Biochemist: The target is a MarR family protein from Actinomyces massiliensis: MTTAQFTAMAALANGERTQAEVAVAIAVDPRNIGATVKQLVAVGWVQTRRHPEDARARLLSLTPEGQAWWSALQPTLRTERERFFQALTPKELSTLEDLLGRLESFHAGGSTNARDVEELDI

The starting binder is a nanobody: QVQLQESGGGLVQPGGSLRLSCAASGSLYNLLMSGWYRQTPGNQRELVATIAFNGKTSYADSLKGRFTISRENAENTVYLQMNSLKPEDTAIYYCKYTDSTPSGILLAYWGQGTQVTVSS

In silico complex, binder last:
């Protein structure tokens, strides 16, 4: 499973997004996202539908099987996240959270649709 | 090169039990997930149960705890234990394996299907 496939599923874990939104979220060229999505659709983990208000946009979501896979992976990811952050003291972690919060606020203030950027930074 | 062979289907009375098996022949690279689907004529295949590489299972809500998926790691075999069978469980049951190559290409393999018929 490639990093691009994994991060695309992460971007869809909390809801439906356009293919363009997923490409931005995972920091890939929009011309390169198609192959990643095609692989995930071919194995039945991602499904597509036409955007109801923009026929040119494709909406992506996890299938029931894709959701089952993502849910099965969460305990392992949680453990690795905890291990990653244990190298920091509580004070250092608090500083990091503050710094990340300032970046999120800056990007939220600079866009009318800031949610499509701030939550999907990798 | 990987082929899946289902077995254990057949005719059973309502309230009865069956155990389906799905054995993989050939070599898998990195098995991510296995699952069971079922299909009735004129309908799409529906997901019944999954088991991931780490043993985590998931089930369709409509089964209400009647089915159990399990795996025998040493032989690449996945099972579906079906209890308290009802006529509406009559379908062709398919197993599916999802594998990943070392280069990260995702591969889905399907069995040929096994008929389960629940009738008096």
């Amino acid at each position: 499973m490639t990093t691009a496939q994994f991060t695309a599923m992460a971007a869809l874990a909390n809801g439906e997004r356009t293919q363009a939104e997923v490409a931005v979220a995972i920091a890939v060229d929009p011309r390169n996202i198609g192959a990643t999505v095609k692989q995930l659709v071919a194995v039945g983990w991602v499904q597509t539908r036409r955007h109801p208000e923009d026929a040119r946009a494709r909406l992506l979501s996890l299938t029931p099987e894709g959701q089952a896979w993502w849910s099965a992976l969460q305990p392992t990811l949680r453990t690795e996240r905890e291990r990653f952050f244990q190298a920091l003291t509580p004070k250092e972690l608090s500083t990091l959270e503050d710094l990340l919060g300032r970046l999120e606020s800056f990007h939220a203030g600079g866009s009318t649709n800031a949610r499509d950027v701030e939550e999907l930074d990798i | 090169q990987v082929q899946l062979q289902e077995s254990g289907g057949g005719l059973v009375q309502p309230g009865g039990s069956l155990r389906l098996s799905c054995a993989a022949s050939g070599s898998l690279y990195n098995l991510l997930m296995s699952g069971w689907y079922r299909q009735t004529p004129g309908n799409q295949r529906e997901l019944v149960a999954t088991i991931a590489f780490n043993g985590k299972t998931s089930y369709a809500d409509s089964l209400k705890g009647r089915f159990t998926i399990s795996r025998e790691n040493a032989e690449n075999t996945v099972y579906l234990q079906m209890n308290s069978l009802k006529p509406e469980d009559t379908a062709i049951y398919y197993c599916k394996y999802t594998d990943s190559t070392p280069s990260g290409i995702l591969l889905a393999y399907w069995g040929q299907g096994t008929q389960v018929t629940v009738s008096s």

How does it sit?

Structural biologist: All the structures and outcomes here are computed estimates, with nothing measured. With each chain numbered sequentially, binder L32 and M33 in CDR1 rest against target W45 and W69. CDR2 covers the target helix around A68 and A72, while CDR3 reaches target M1, Q5 and V43. Target E65 forms a hydrogen bond with binder Y37 and a salt bridge with binder K96. Each trial builds on the best design so far, the baseline.

Biochemist: How does S to K at position 58 alter the interaction?

Structural biologist: The predicted interaction is diminished. Binder S58 grazes target A68, and a long, charged lysine may fit poorly there, but the variant has no reliable pose to confirm that.

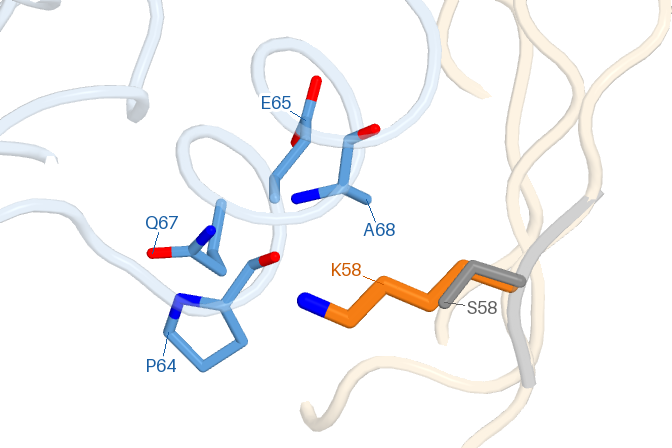
S to K at position 58, overlaid on the baseline pose, with the old side chain gray, the new orange, and target P64, E65, Q67 and A68 blue. These views use one predicted model apiece and draw its polar contacts as dashes; the text follows the consensus of the predictions, so the two can differ.

Biochemist: Is binding better, worse or the same with M to A at position 33, F to I at 53 and G to V at 104?

Structural biologist: Worse, by prediction. Binder M33 and F53 both lean on target W69, so shrinking them may cost hydrophobic contact. The new arrangement is uncertain, and V104 could also contribute.

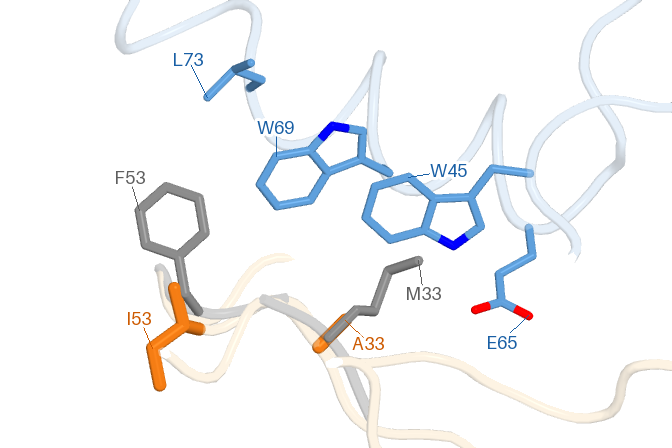
M to A at position 33 and F to I at 53, overlaid on the baseline pose near target W45, W69 and L73.

Biochemist: Is binding better after L to I at position 32, L to I at 106 and A to E at 108?

Structural biologist: No, it is modelled as worse. Binder L32 meets the target's two tryptophans, while L106 and A108 meet target V43. Altered branching or added charge may disturb these nonpolar contacts, though no dependable pose emerges.

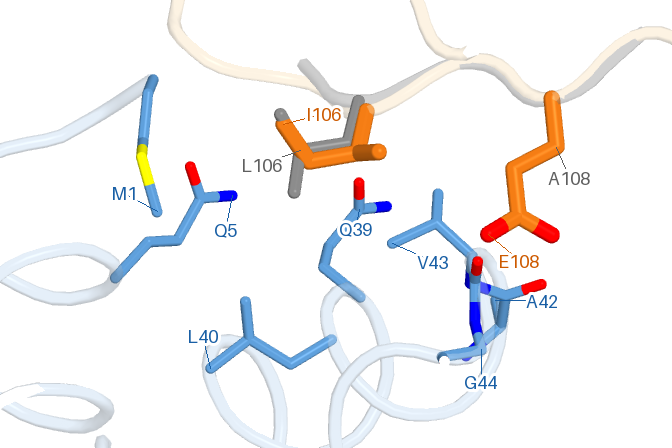
L to I at position 106 and A to E at 108, overlaid on the baseline pose near target M1, Q5, Q39 and V43.

Biochemist: Would T to Y at position 50, N to L at 54 and S to N at 103 improve the binder?

Structural biologist: Probably not; the prediction looks worse. Tyrosine may crowd target A68, and leucine cannot keep binder N54's hydrogen bond to the target A72 backbone. The new contacts are unresolved.

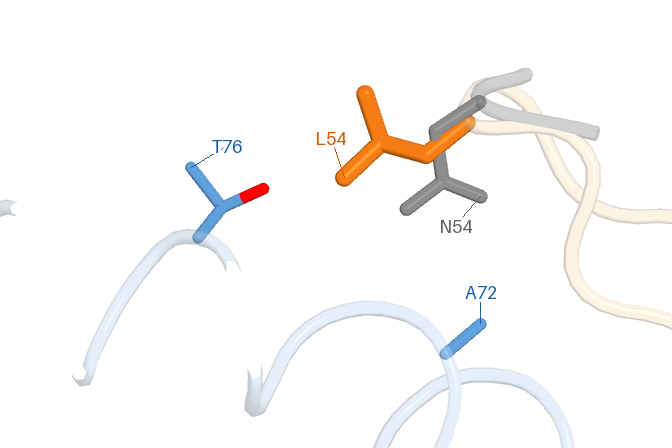
N to L at position 54, overlaid on the baseline pose near target A72 and T76.

Biochemist: Tell me if N to D at position 54 compromises binding.

Structural biologist: No, predicted binding is about intact, and the baseline stays. The similarly sized aspartate only brushes target A72, suggesting that the hydrogen bond is dispensable.

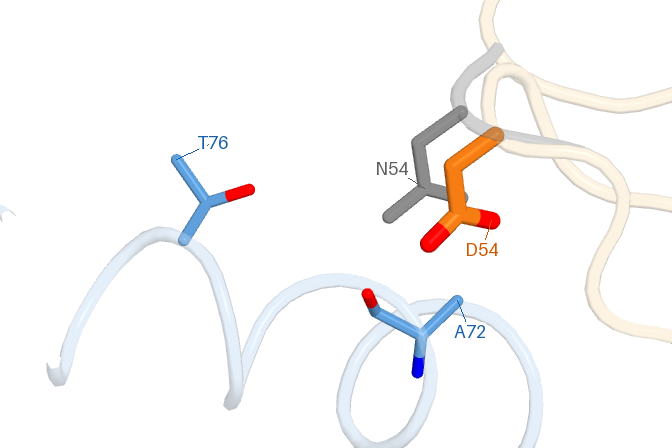
N to D at position 54, beside target A72 and T76.

Biochemist: True or false: N to V at position 54, S to W at 100 and G to W at 104 would favor binding.

Structural biologist: False; they are expected to disfavor it. The original residues form hydrogen bonds with target A72, M1 and Q5, respectively. Two tryptophans may overcrowd the target's N-terminus, but the variant cannot be placed reliably.

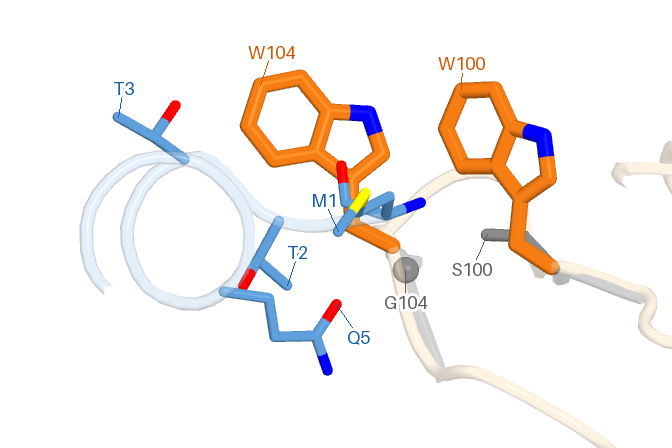
S to W at position 100 and G to W at 104, overlaid on the baseline pose near target M1, T2 and Q5.

Biochemist: How do M to L at position 33, S to T at 58 and D to E at 99 alter the interaction?

Structural biologist: The predicted interaction is greatly enhanced, making this the baseline. Binder L33 keeps methionine's contacts with target W45, E65 and W69, using a less flexible side chain. T58, with its extra methyl, now rests against target A68. Position 99 has no stable target contact before or after. Better packing is plausible, but no single substitution can take the credit.

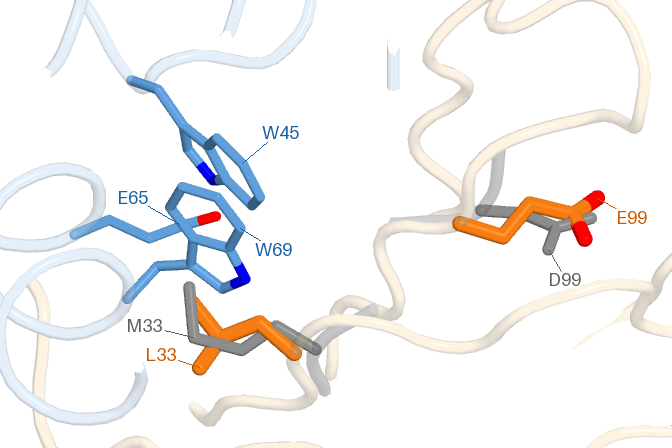
M to L at position 33 and D to E at 99, with target W45, E65 and W69.

Biochemist: Is binding better, worse or the same with L to F at position 32, L to T at 33, T to I at 58 and T to S at 98?

Structural biologist: Worse, as computed. Binder T33 and S98 gain hydrogen bonds to target E65, and F32 and I58 touch more of the target. However, position 33 loses target W45, and binder Y37 and L47 lose their packing against E65. The new polar contacts may not repay those losses.

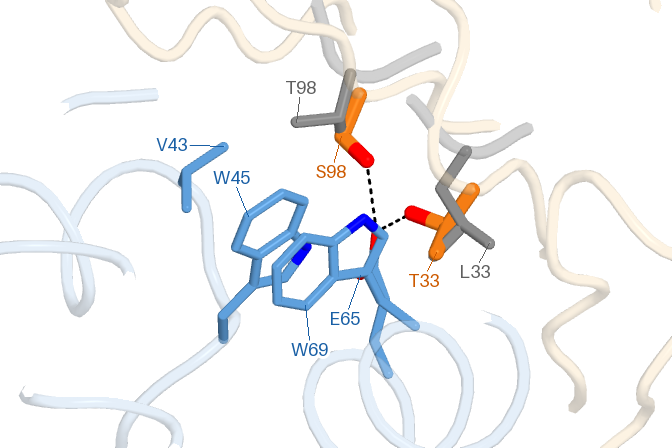
L to T at position 33 and T to S at 98, near target W45, E65 and W69.

Biochemist: Is binding better after N to Q at position 54?

Structural biologist: No, it is predicted to be far worse, with no trustworthy pose. Asparagine reaches the target A72 backbone, and glutamine is one methylene longer. Since aspartate is tolerated, length may matter more than that hydrogen bond.

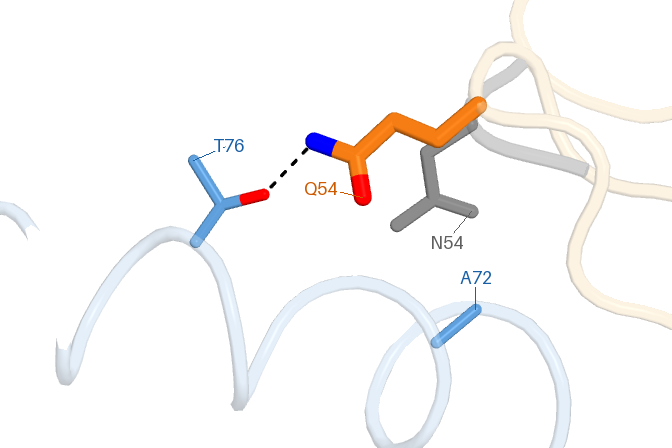
N to Q at position 54, beside target A72 and T76.

Biochemist: Would K to V at position 96, T to M at 98, L to M at 106 and A to L at 108 improve the binder?

Structural biologist: Probably not; the prediction looks far worse. Valine cannot reproduce binder K96's salt bridge to target E65 or its hydrogen bond to the V43 backbone. That is a plausible cause, though four substitutions and an uncertain pose leave it open.

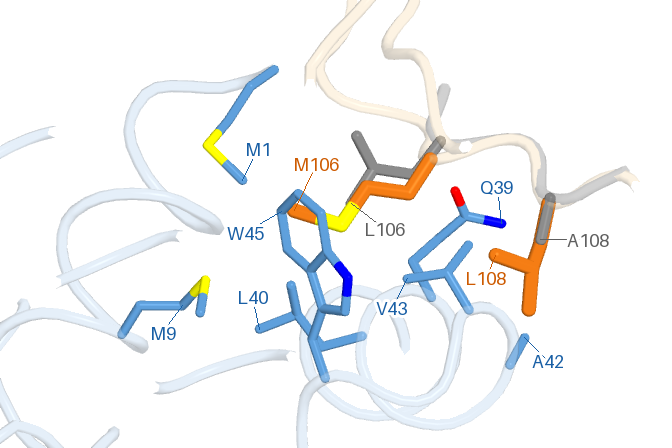
L to M at position 106 and A to L at 108, overlaid on the baseline pose near target M1, V43 and W45.

Biochemist: Tell me if T to V at position 98 compromises binding.

Structural biologist: It doesn't; it strengthens predicted binding and joins the baseline. Both residues lie against target W45. Swapping a hydroxyl for a methyl preserves the shape and probably suits the aromatic ring better.

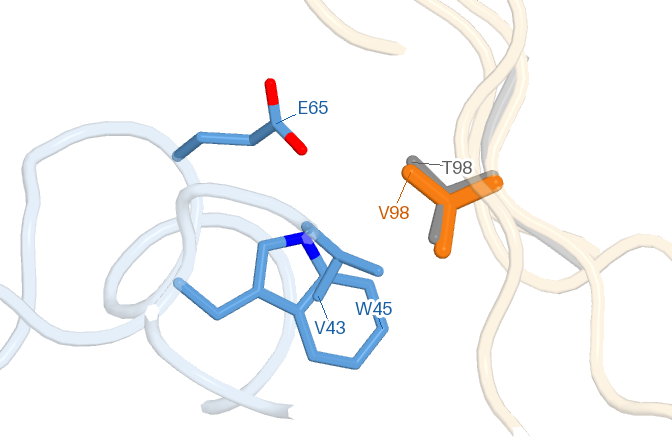
T to V at position 98, near target V43, W45 and E65.

Biochemist: True or false: L to F at position 32, K to Y at 56, I to T at 105 and L to Q at 107 would favor binding.

Structural biologist: True, as modelled, and all four carry forward. Binder F32 keeps target W45 and W69 and adds M1, while Y56 keeps target A72 and adds S71. Positions 105 and 107 still only skim the target. The broader aromatic surfaces may explain the gain, though neither is tested alone.

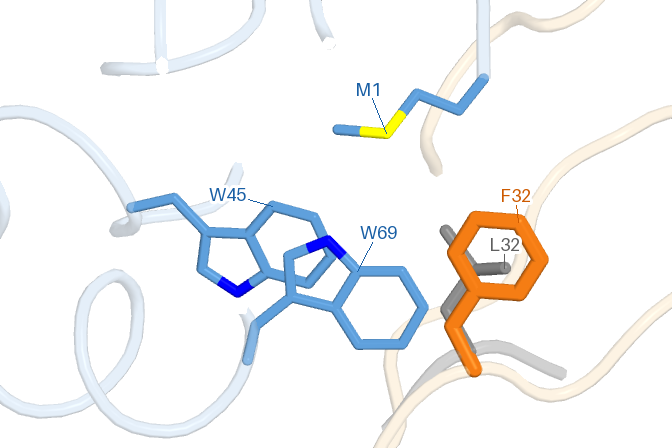
L to F at position 32, near target M1, W45 and W69.

Biochemist: How does T to V at position 58 alter the interaction?

Structural biologist: The computed interaction is essentially unaltered, so T58 stays. Both residues sit against target A68, suggesting that the small branched shape matters more than the hydroxyl.

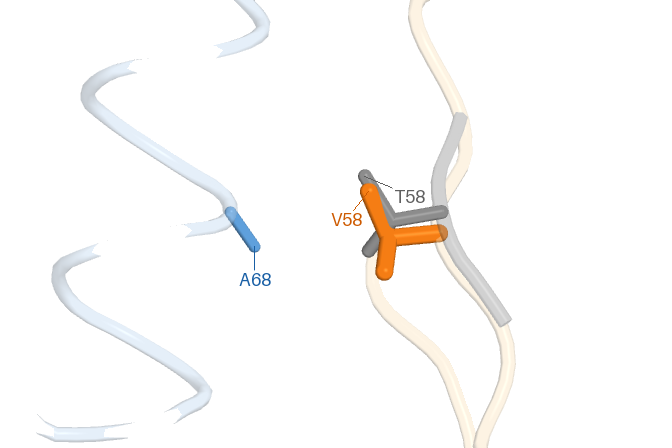
T to V at position 58, beside target A68.

Biochemist: Is G to D at position 104 better, worse or the same?

Structural biologist: About the same in prediction, so G104 stays. Aspartate trades a backbone hydrogen bond with target M1 for one with Q5 and meets T2. Binder S100 and L106 lose their M1 contacts, so gains and losses may cancel.

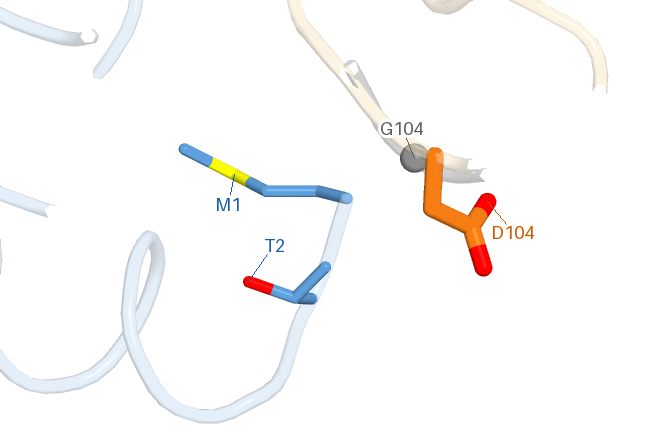
G to D at position 104, beside target M1 and T2.

Biochemist: Is binding better after L to F at position 33, T to S at 58, S to E at 103 and G to F at 104?

Structural biologist: No, it is expected to be worse. Binder F33 adds target A68, but neighbouring F32 loses target W45, perhaps through crowding. S58 loosens its contact with A68, E103 finds no steady partner, and F104 loses the backbone bond to target M1.

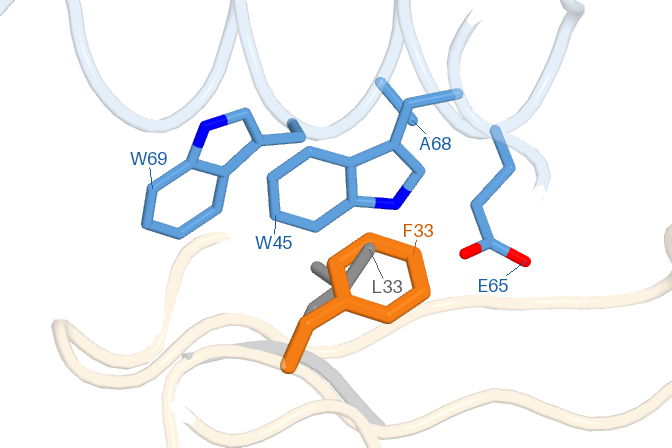
L to F at position 33, near target W45, E65, A68 and W69.

Biochemist: Would L to K at position 33, V to H at 98, S to R at 103 and L to M at 106 improve the binder?

Structural biologist: Probably not; predicted binding looks far worse. Binder L33, V98 and L106 all touch target W45. Lysine and histidine may be too polar for that cluster, though there is no reliable pose to inspect.

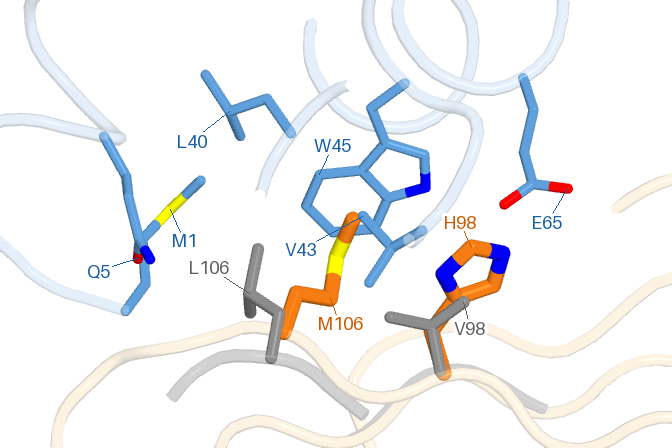
V to H at position 98 and L to M at 106, overlaid on the baseline pose near target V43, W45 and E65.

Biochemist: Which design is best overall?

Structural biologist: The one from trial 12, carrying F32, L33, Y56, T58, V98, E99, T105 and Q107. It has a confidently modelled interface and is predicted to bind far better than the start: QVQLQESGGGLVQPGGSLRLSCAASGSLYNLFLSGWYRQTPGNQRELVATIAFNGYTTYADSLKGRFTISRENAENTVYLQMNSLKPEDTAIYYCKYVESTPSGTLQAYWGQGTQVTVSS

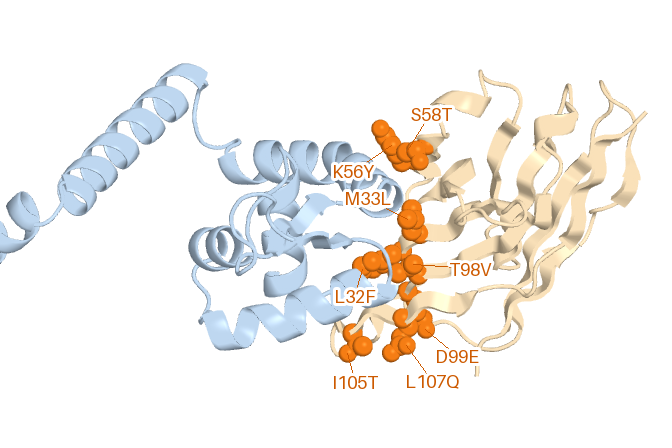
The final complex, with the target pale blue, the binder pale orange and the changed side chains as orange spheres.

Biochemist: What does this target want from a binder?

Structural biologist: The predictions favor nonpolar cover for target W45 and W69, supplied by binder F32, L33, F53, V98 and L106, with Y37 and K96 as polar partners for target E65. Along the target helix bearing A68 and A72, they favor a short polar residue at binder position 54, a small branched one at 58 and possibly an aromatic at 56. They disfavor glutamine at 54 and lysine at 58. Less certainly, because those substitutions come in groups, they also argue against polar residues at 33 and 98, bulky ones at 100 and 104, and losing K96.